The target is DNA polymerase III subunit gamma/tau from Flavobacteriales, possibly a single domain of it.

Target sequence: MPSNHFTETDLRTEWQKFLTELKKRDIIIYSAISSFILQKKDENTIEITYPSDSAKSEFEKVRADFFNHFMHKVSHFNIAVEYKNDVTLKKEIMTKRKIFDKFAEINPVLKELDEIFKFDLS

Starting nanobody, numbered sequentially along the chain: QVQLQESGGGLVQAGGSLRLTCALSERVLGADVLGWFRQPPGKEREFVASLGSRIGYAHYTDSVKGRFTISRDNAENTLYLQMNSLKTEDTAVYYCAAFEDNGGSRVSFEAYWGQGTQVTVSS

Backbone model:
Amino acid sequence: MPSNHFTETDLRTEWQKFLTELKKRDIIIYSAISSFILQKKDENTIEITYPSDSAKSEFEKVRADFFNHFMHKVSHFNIAVEYKNDVTLKKEIMTKRKIFDKFAEINPVLKELDEIFKFDLS
Amino acid sequence: QVQLQESGGGLVQAGGSLRLTCALSERVLGADVLGWFRQPPGKEREFVASLGSRIGYAHYTDSVKGRFTISRDNAENTLYLQMNSLKTEDTAVYYCAAFEDNGGSRVSFEAYWGQGTQVTVSS
């Protein structure tokens, strides 16, 4: 069982690829975990910083796909995970206004309607 | 109780094709990763291919890339290995496997193995 060296860049690259594919397959899980920070702590340890226990539970549903992919990609099969809670790492708590603003960035008509009608998004 | 059952092995000439089938019981339908391994004569069991259950990432050992394809049919609860351009070094007992992540701090999988099917590639 190899335990080849992997870099912080390897980890970030494969995490971003995973998130891109996850967004296509399960937007709910993607939204829960897209803010996670994965860092190489040592040669055999990945530290995962997460914002809430509910987000961590969503990650647990898909972590096997990610780790199987990553471990094969870098040929390292002796990985441990250490979790670190950081509530300041926002799971984007999308207020109704913030959700609307995100859609308005994509759809100019919504932006114009908001300027005209001043939607109440409390 | 048999949880994975391979079929489709046999004798085939080099350059030929063969499709292995693995029937998955209800016990392993929720597995996180599915895979194929092989044991060549006089050697240890070695990785051939894996398929993630949620995203569907497929990985192959270098010697089979471009020749073998792992796939799953969820309606039939079946895992496949399509083997093309077979070579004599592909001769082995092929095992299908299902892997369940225990969620622990060490990334490890509880493995369930089939009984194996013999593939023999003659020159």
């Amino acid at each position: 069982m190899p335990s080849n060296h992997f870099t912080e860049t390897d980890l970030r690259t494969e995490w971003q690829k995973f998130l891109t594919e996850l967004k296509k397959r399960d937007i709910i899980i993607y939204s829960a975990i897209s803010s996670f920070i994965l860092q190489k702590k040592d040669e055999n340890t990945i530290e995962i910083t997460y914002p809430s226990d509910s987000a961590k539970s969503e990650f647990e549903k898909v972590r096997a796909d990610f780790f199987n992919h990553f471990m094969h990609k870098v040929s390292h099969f002796n990985i441990a995970v250490e979790y670190k809670n950081d509530v300041t790492l926002k799971k984007e708590i999308m207020t109704k206004r913030k959700i609307f603003d995100k859609f308005a960035e994509i759809n100019p008509v919504l932006k114009e309607l908001d300027e005209i009608f001043k939607f109440d998004l409390s | 109780q048999v949880q994975l059952q391979e079929s489709g092995g046999g004798l085939v000439q080099a350059g030929g094709s063969l499709r292995l089938t693995c029937a998955l019981s209800e016990r392993v339908l929720g597995a996180d990763v599915l895979g194929w391994f092989r044991q060549p004569p006089g050697k240890e069991r070695e990785f051939v291919a894996s398929l993630g259950s949620r995203i569907g990432y497929a990985h192959y050992t270098d010697s089979v890339k471009g020749r073998f394809t792992i796939s799953r049919d969820n309606a039939e609860n079946t895992l496949y290995l399509q083997m093309n351009s077979l070579k004599t070094e592909d001769t082995a007992v092929y095992y299908c496997a299902a892997f369940e992540d225990n969620g622990g701090s060490r990334v490890s999988f509880e493995a369930y193995w089939g009984q194996g099917t013999q593939v023999t590639v003659s020159s």

All structures here are predictions, and every effect on binding is computed from them rather than measured.

## Variant 1: Ile55Trp

Ile55, in the binder's CDR2, rests against the target's helical residues Phe18, Leu22, Arg25 and Asp65, and its backbone hydrogen-bonds to the last two. The variant scores far below the starting design, which remains the reference. Tryptophan keeps the other contacts but loses Asp65 entirely, suggesting that it is too bulky for this site.

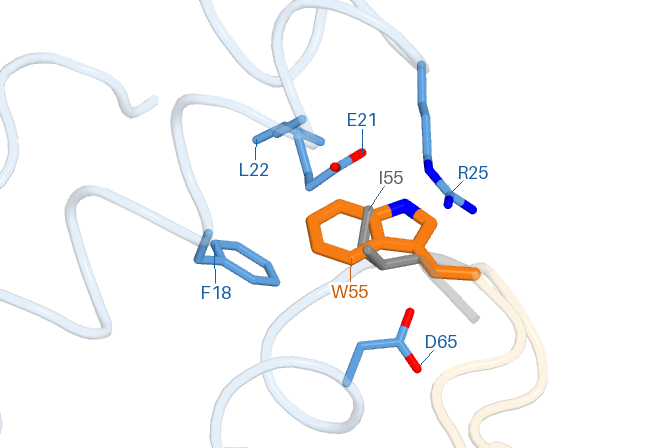
Ile55Trp, with the old side chain gray, the new one orange, and target residues Phe18, Leu22, Arg25 and Asp65 blue. Dashes in these pictures mark polar contacts in a single prediction; some don't hold up in repeat predictions, and the text doesn't count them.

## Variant 2: Asp32Val/Arg54Gln/Ser105Asp

Asp32 in CDR1 touches the target's Ala64. Arg54 in CDR2 forms a salt bridge with target Asp26, lies against Lys61 and Val62, and bonds to Asp65 through its backbone. Ser105 in CDR3 pairs backbones with target Val81. Computed binding goes down. Asp105 preserves the pairing, but Val32 leaves Ala64 and Gln54 loses Asp26 and Lys61. Either change could contribute.

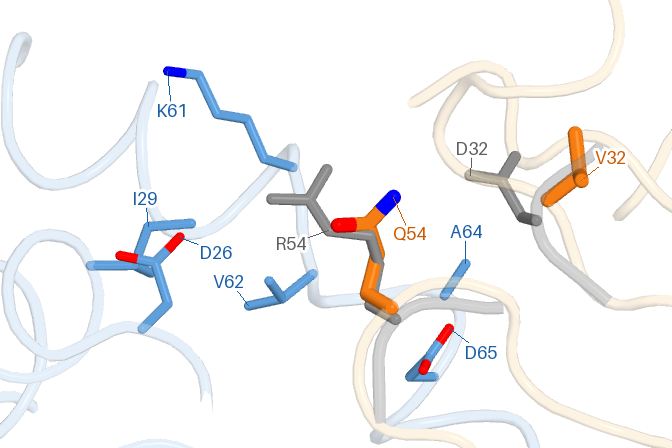
Arg54Gln and Asp32Val with target Asp26, Val62, Ala64 and Asp65.

## Variant 3: Gly103Arg

Gly103 in CDR3 only grazes the target's Arg63. This swap scores above the reference and is carried forward. Arginine lies against target Glu60 and hydrogen-bonds to its backbone, so the gain probably comes from reaching previously unused helix surface.

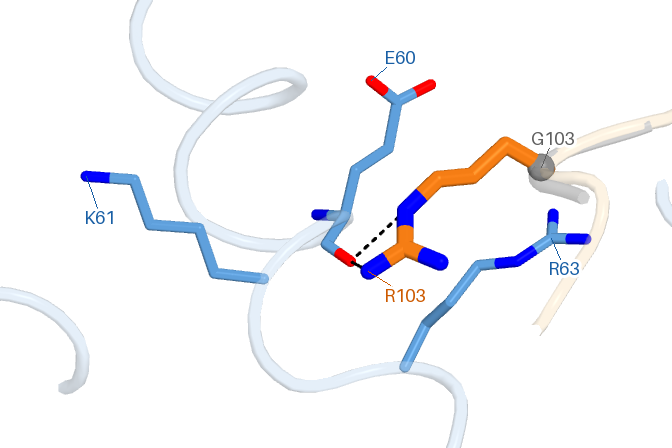
Gly103Arg with target Glu60, Lys61 and Arg63.

## Variant 4: Arg54Ser

In the new reference, Arg54 contacts the target's Asp26, Val62 and Asp65. With serine, computed binding drops sharply. Only a hydrogen bond to the target's Lys61 backbone replaces those contacts, and binder residues 53 and 55 also lose Asp65. A long side chain here may help seat the whole loop.

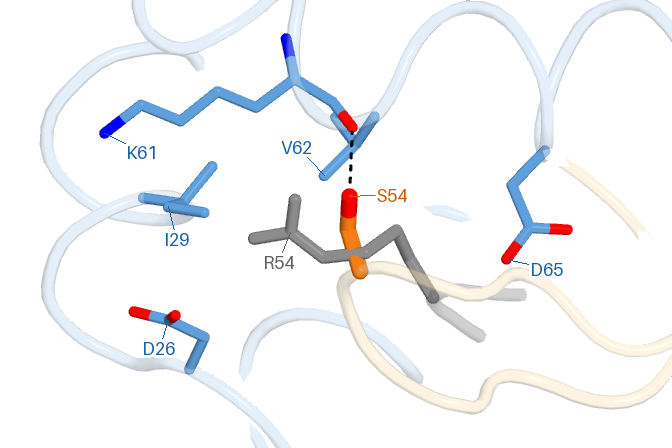
Arg54Ser with target Asp26, Lys61, Val62 and Asp65.

## Variant 5: Tyr57Leu/Ser105Met/Val107Glu

Tyr57 in CDR2 touches the target's Phe18, Glu21 and His69, and Ser105 pairs with its Val81. Val107 in CDR3 sits against target Phe67, Met71 and Ile79, pairing backbones with Ile79. The combination scores below the reference. Both pairings survive and Glu107 gains a salt bridge to target Arg63, but it no longer packs against Ile79, and Leu57 misses His69. The salt bridge may not repay the lost packing.

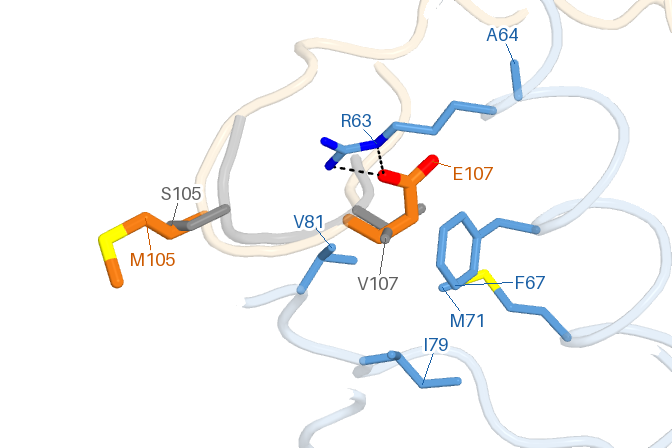
Val107Glu and Ser105Met with target Arg63, Phe67, Met71, Ile79 and Val81.

## Variant 6: Ile55Tyr

Ile55 sits among the target's Phe18, Leu22, Arg25 and Asp65. Computed binding falls with tyrosine. The ring trades Phe18 for target Asp26 and Val62, while binder residues 54 and 56 lose their backbone bonds to Asp65. It appears to intrude on space that Arg54 uses.

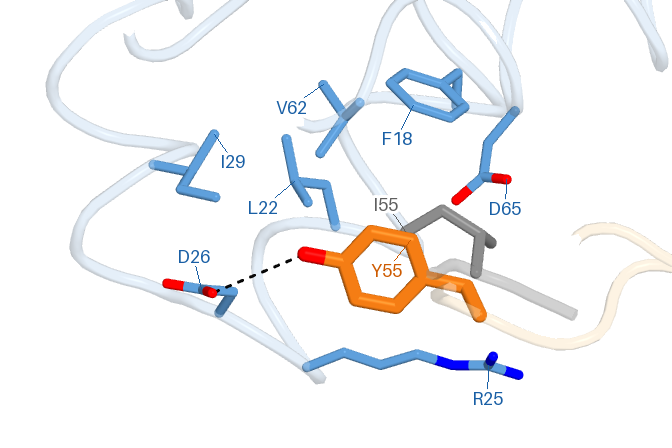
Ile55Tyr with target Phe18, Leu22, Asp26, Val62 and Asp65.

## Variant 7: Gly104Glu

The backbone of Gly104, in CDR3, hydrogen-bonds to the target's Arg63. Glutamate scores below the reference. It keeps that bond without adding a salt bridge, and binder Ile55 loses its packing against target Arg25. These contacts do not clearly explain the decline.

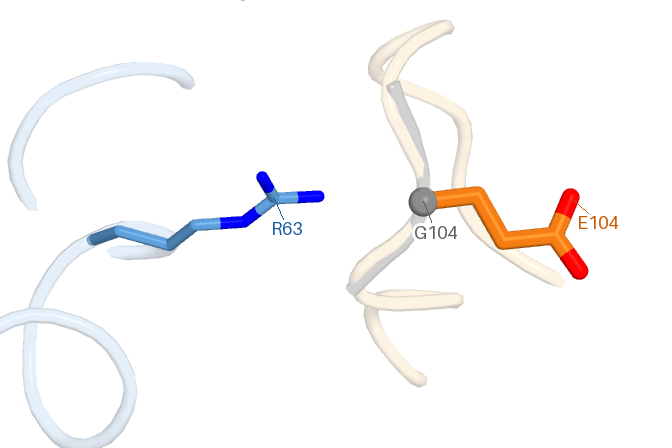
Gly104Glu with target Arg63.

## Variant 8: Phe109Ser

Phe109 in CDR3 lies against the target's Ala64. Computed binding goes down steeply. Serine makes no lasting contact, and binder Val107 stops packing against target Ile79. The ring probably both covers Ala64 and braces CDR3.

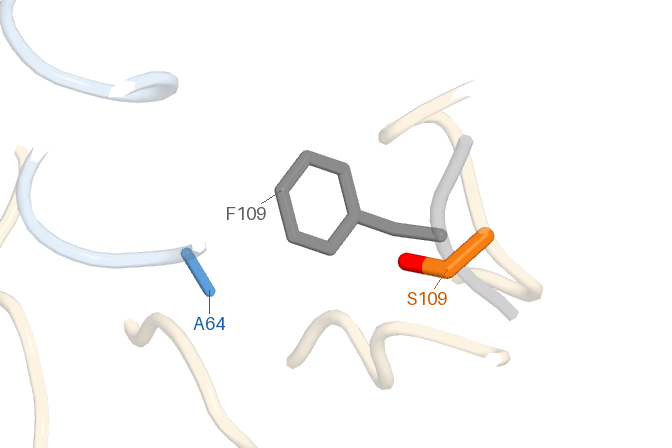
Phe109Ser with target Ala64.

## Variant 9: Gly104Pro

Gly104 meets the target through its backbone bond to Arg63. Proline lands far below the reference. The bond persists and binder Arg106 adds another, although Asp101 no longer packs against that target arginine. As glutamate also fared poorly, the loop may need a backbone shape that comes easily only to glycine.

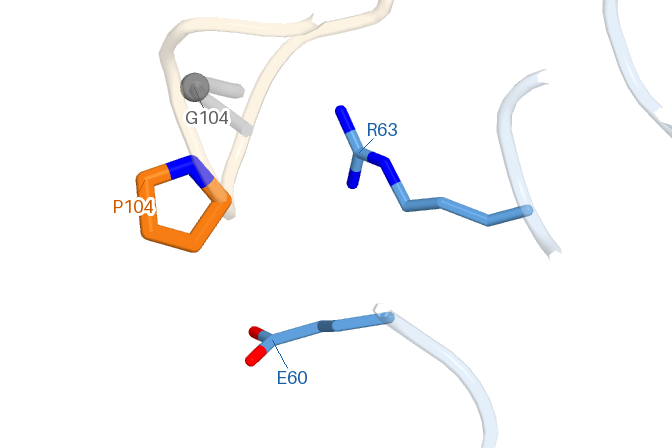
Gly104Pro with target Glu60 and Arg63.

## Variant 10: Gly52Tyr

Gly52 in CDR2 makes only marginal contact with the target's Asp65. The swap brings a large fall in computed binding. Tyrosine lies against Asp65 and bonds to its backbone, but binder Ser53 and Arg54 lose their bonds to it, and Ser50 loses its bond to target Asn68. The ring likely wedges the loop out of position.

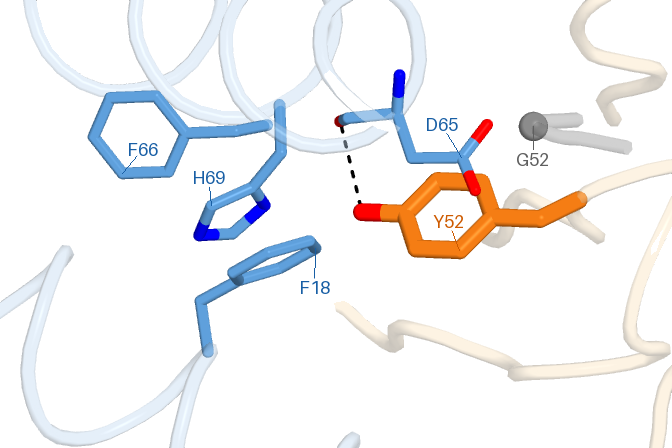
Gly52Tyr with target Phe18, Asp65, Phe66 and His69.

## Variant 11: Arg54Tyr

Arg54 links the target's Asp26, Val62 and Asp65. Tyrosine scores about level with the reference and is not adopted. It hydrogen-bonds to Asp26, keeps the other two contacts and adds target Leu22. Given the serine result, reach and a hydrogen-bond donor seem to matter more than positive charge.

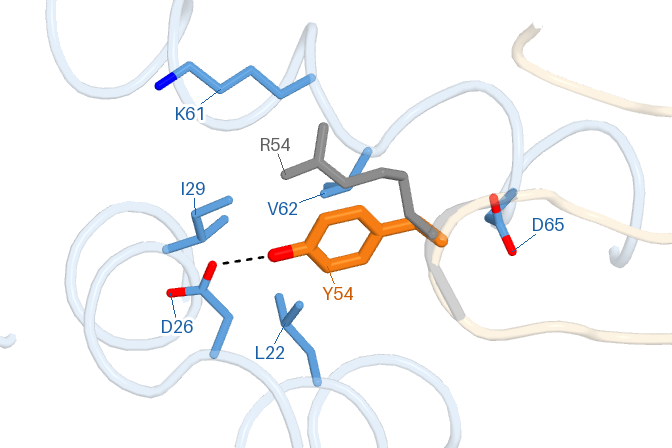
Arg54Tyr with target Leu22, Asp26, Val62 and Asp65.

## Variant 12: Arg54Tyr/Ile55Gln/Val107Phe

Arg54 bridges to the target's Asp26, Ile55 lies against its Phe18, Leu22, Arg25 and Asp65, and Val107 meets its Phe67, Met71 and Ile79. Together the swaps score far below the reference. Gln55 packs only against Phe18, and Phe107 reaches target Ala64 but loses Ile79, backbone pairing included. Since Tyr54 alone is neutral, the other two swaps are the likelier causes.

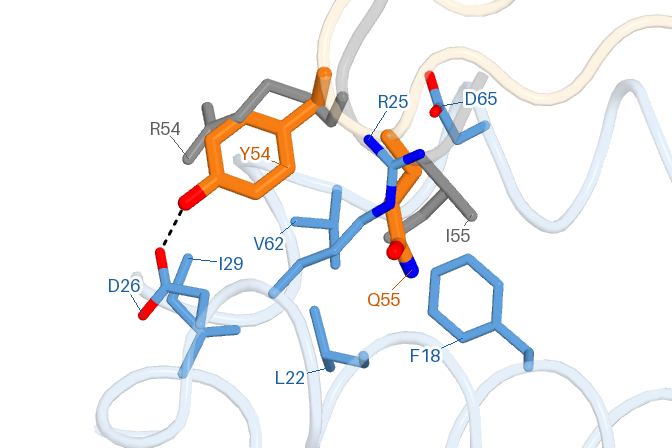
Ile55Gln and Arg54Tyr with target Phe18, Leu22, Arg25, Asp26 and Val62.

## Variant 13: Gly52Lys/Ile55Arg/Gly104Glu

Gly52 skims the target's Asp65, Ile55 occupies the patch around its Phe18, and Gly104 bonds to its Arg63. Computed binding plunges. The prediction finds no reliable placement for the binder, so new contacts cannot be read. Glu104 is already unfavorable alone, and two long cationic side chains may also crowd CDR2.

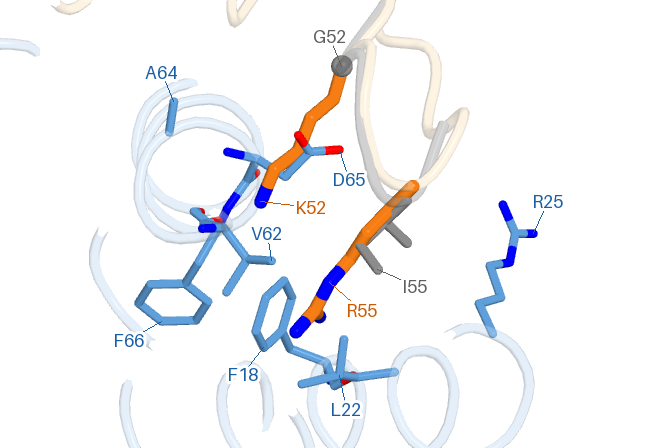
Ile55Arg and Gly52Lys, laid onto the earlier design's pose, with target Phe18, Leu22, Arg25 and Asp65.

## Variant 14: Tyr57Asp

Tyr57 spans the target's Phe18, Glu21 and His69. The variant scores below the reference. Aspartate holds no stable contact, and binder Gly56 loses its bond to target Asp65. A short carboxylate is probably a poor substitute for a ring on this aromatic surface flanked by acids.

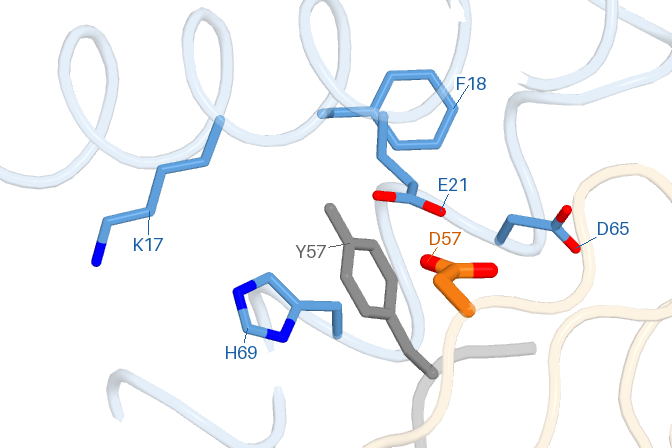
Tyr57Asp with target Phe18, Glu21, Asp65 and His69.

## Variant 15: Arg54Glu/His59Tyr/Gly104Gln

Arg54 pairs with the target's Asp26 and Gly104 bonds to its Arg63. His59 in CDR2 rests against target His69 and His72, hydrogen-bonding to the former. Computed binding goes far down. Glu54 retains only target Val62, Tyr59 packs without the hydrogen bond, and Gln104 keeps its backbone bond. An acid near Asp26 is a plausible cost, but the three effects cannot be separated.

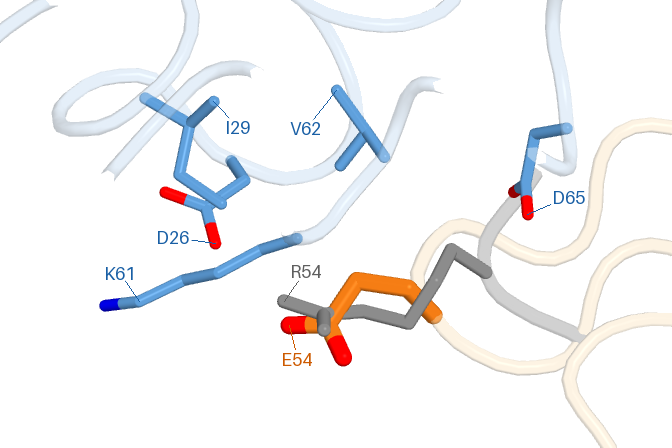
Arg54Glu with target Asp26, Val62 and Asp65.

## Variant 16: Ser105Thr

Ser105 pairs with the backbone of Val81 in a target strand. Computed binding is essentially unchanged, and serine stays. Threonine makes the same pairing, as expected of a contact that needs no particular side chain.

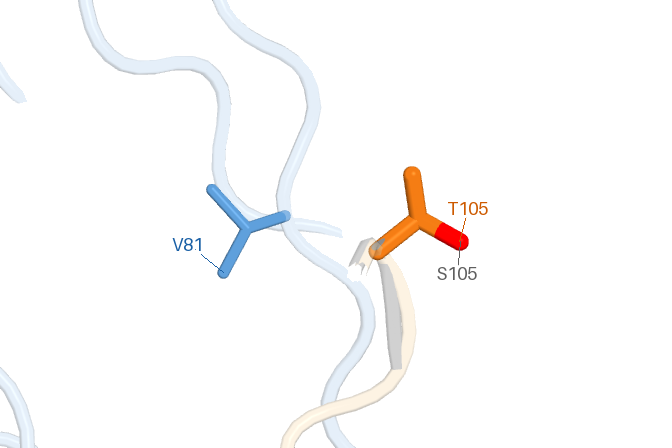
Ser105Thr with target Val81.

## Variant 17: Gly52Ser

Gly52 just brushes the target's Asp65. Computed binding goes up, and this variant becomes the reference. Serine touches and hydrogen-bonds to Asp65, and binder Arg54 and Tyr57 now pack against it too, although Gly56 loses its bond there. A small hydroxyl side chain seems to fit where tyrosine disturbs the loop.

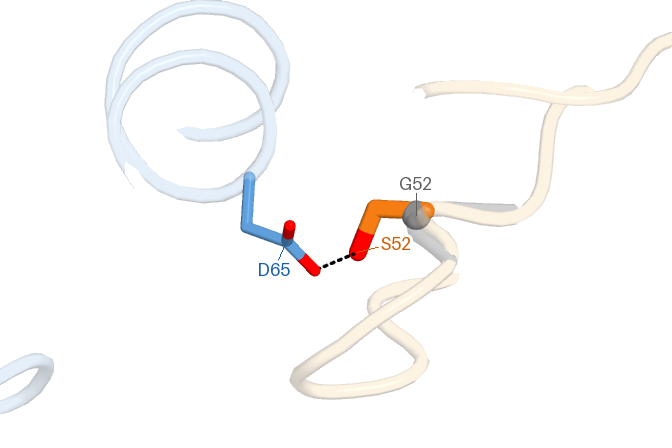
Gly52Ser with target Asp65.

## Variant 18: Arg103His/Ser105Asn/Val107Ile

Arg103 lies against the target's Glu60 and bonds to its backbone, Ser105 pairs with its Val81, and Val107 contacts its Phe67, Met71 and Ile79. The trio scores above the reference and is kept. His103 hydrogen-bonds to Glu60 itself, Asn105 preserves the pairing, and Ile107 adds Val81 to valine's contacts. Fuller packing and the new bond may both help, even though binder Asp101 now sits near the like-charged Glu60. No single swap can be credited.

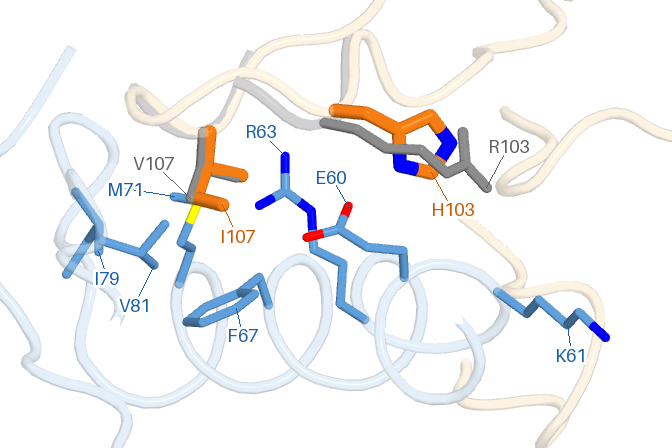
Val107Ile and Arg103His with target Glu60, Phe67, Met71, Ile79 and Val81.

## The best design

Variant 18 is the best overall. It carries Gly52Ser/Gly103His/Ser105Asn/Val107Ile and scores far above the starting design, with a confidently predicted interface.

Final sequence: QVQLQESGGGLVQAGGSLRLTCALSERVLGADVLGWFRQPPGKEREFVASLSSRIGYAHYTDSVKGRFTISRDNAENTLYLQMNSLKTEDTAVYYCAAFEDNHGNRISFEAYWGQGTQVTVSS

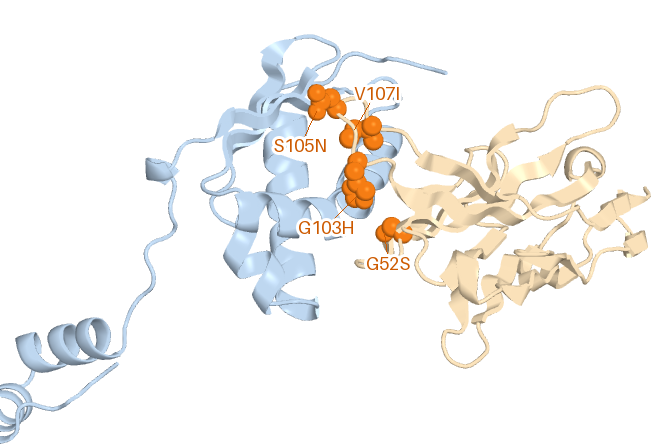
The final complex, with the target pale blue, the binder pale orange, and side chains that differ from the start as orange spheres.

## What this target wants

The predictions favor a binder that grips the target helix running through Glu60 to His72 with both CDR2 and CDR3.

In CDR2, they favor a small hydrogen-bond donor at 52 facing target Asp65, and isoleucine at 55 against target Phe18 and Leu22. Position 54 suits a long side chain such as arginine or tyrosine, although the salt bridge to target Asp26 is absent from the final model. Tyr57 and His59 cover target His69, while Ser50 bonds to target Asn68.

In CDR3, they favor histidine or arginine at 103 reaching target Glu60, glycine at 104 and phenylalanine at 109, with Asp101 bridging to target Arg63. Position 107 appears to suit a branched aliphatic side chain against target Phe67, Met71 and Ile79. Position 105 binds through its backbone and seems more tolerant.

Computed binding suffers with large rings at 52 or 55, serine at 54 or 109, aspartate at 57, and glutamate or proline at 104. A new contact is worth little in these models if it costs the surrounding hydrogen bonds to target Asp65 or the packing against target Ile79.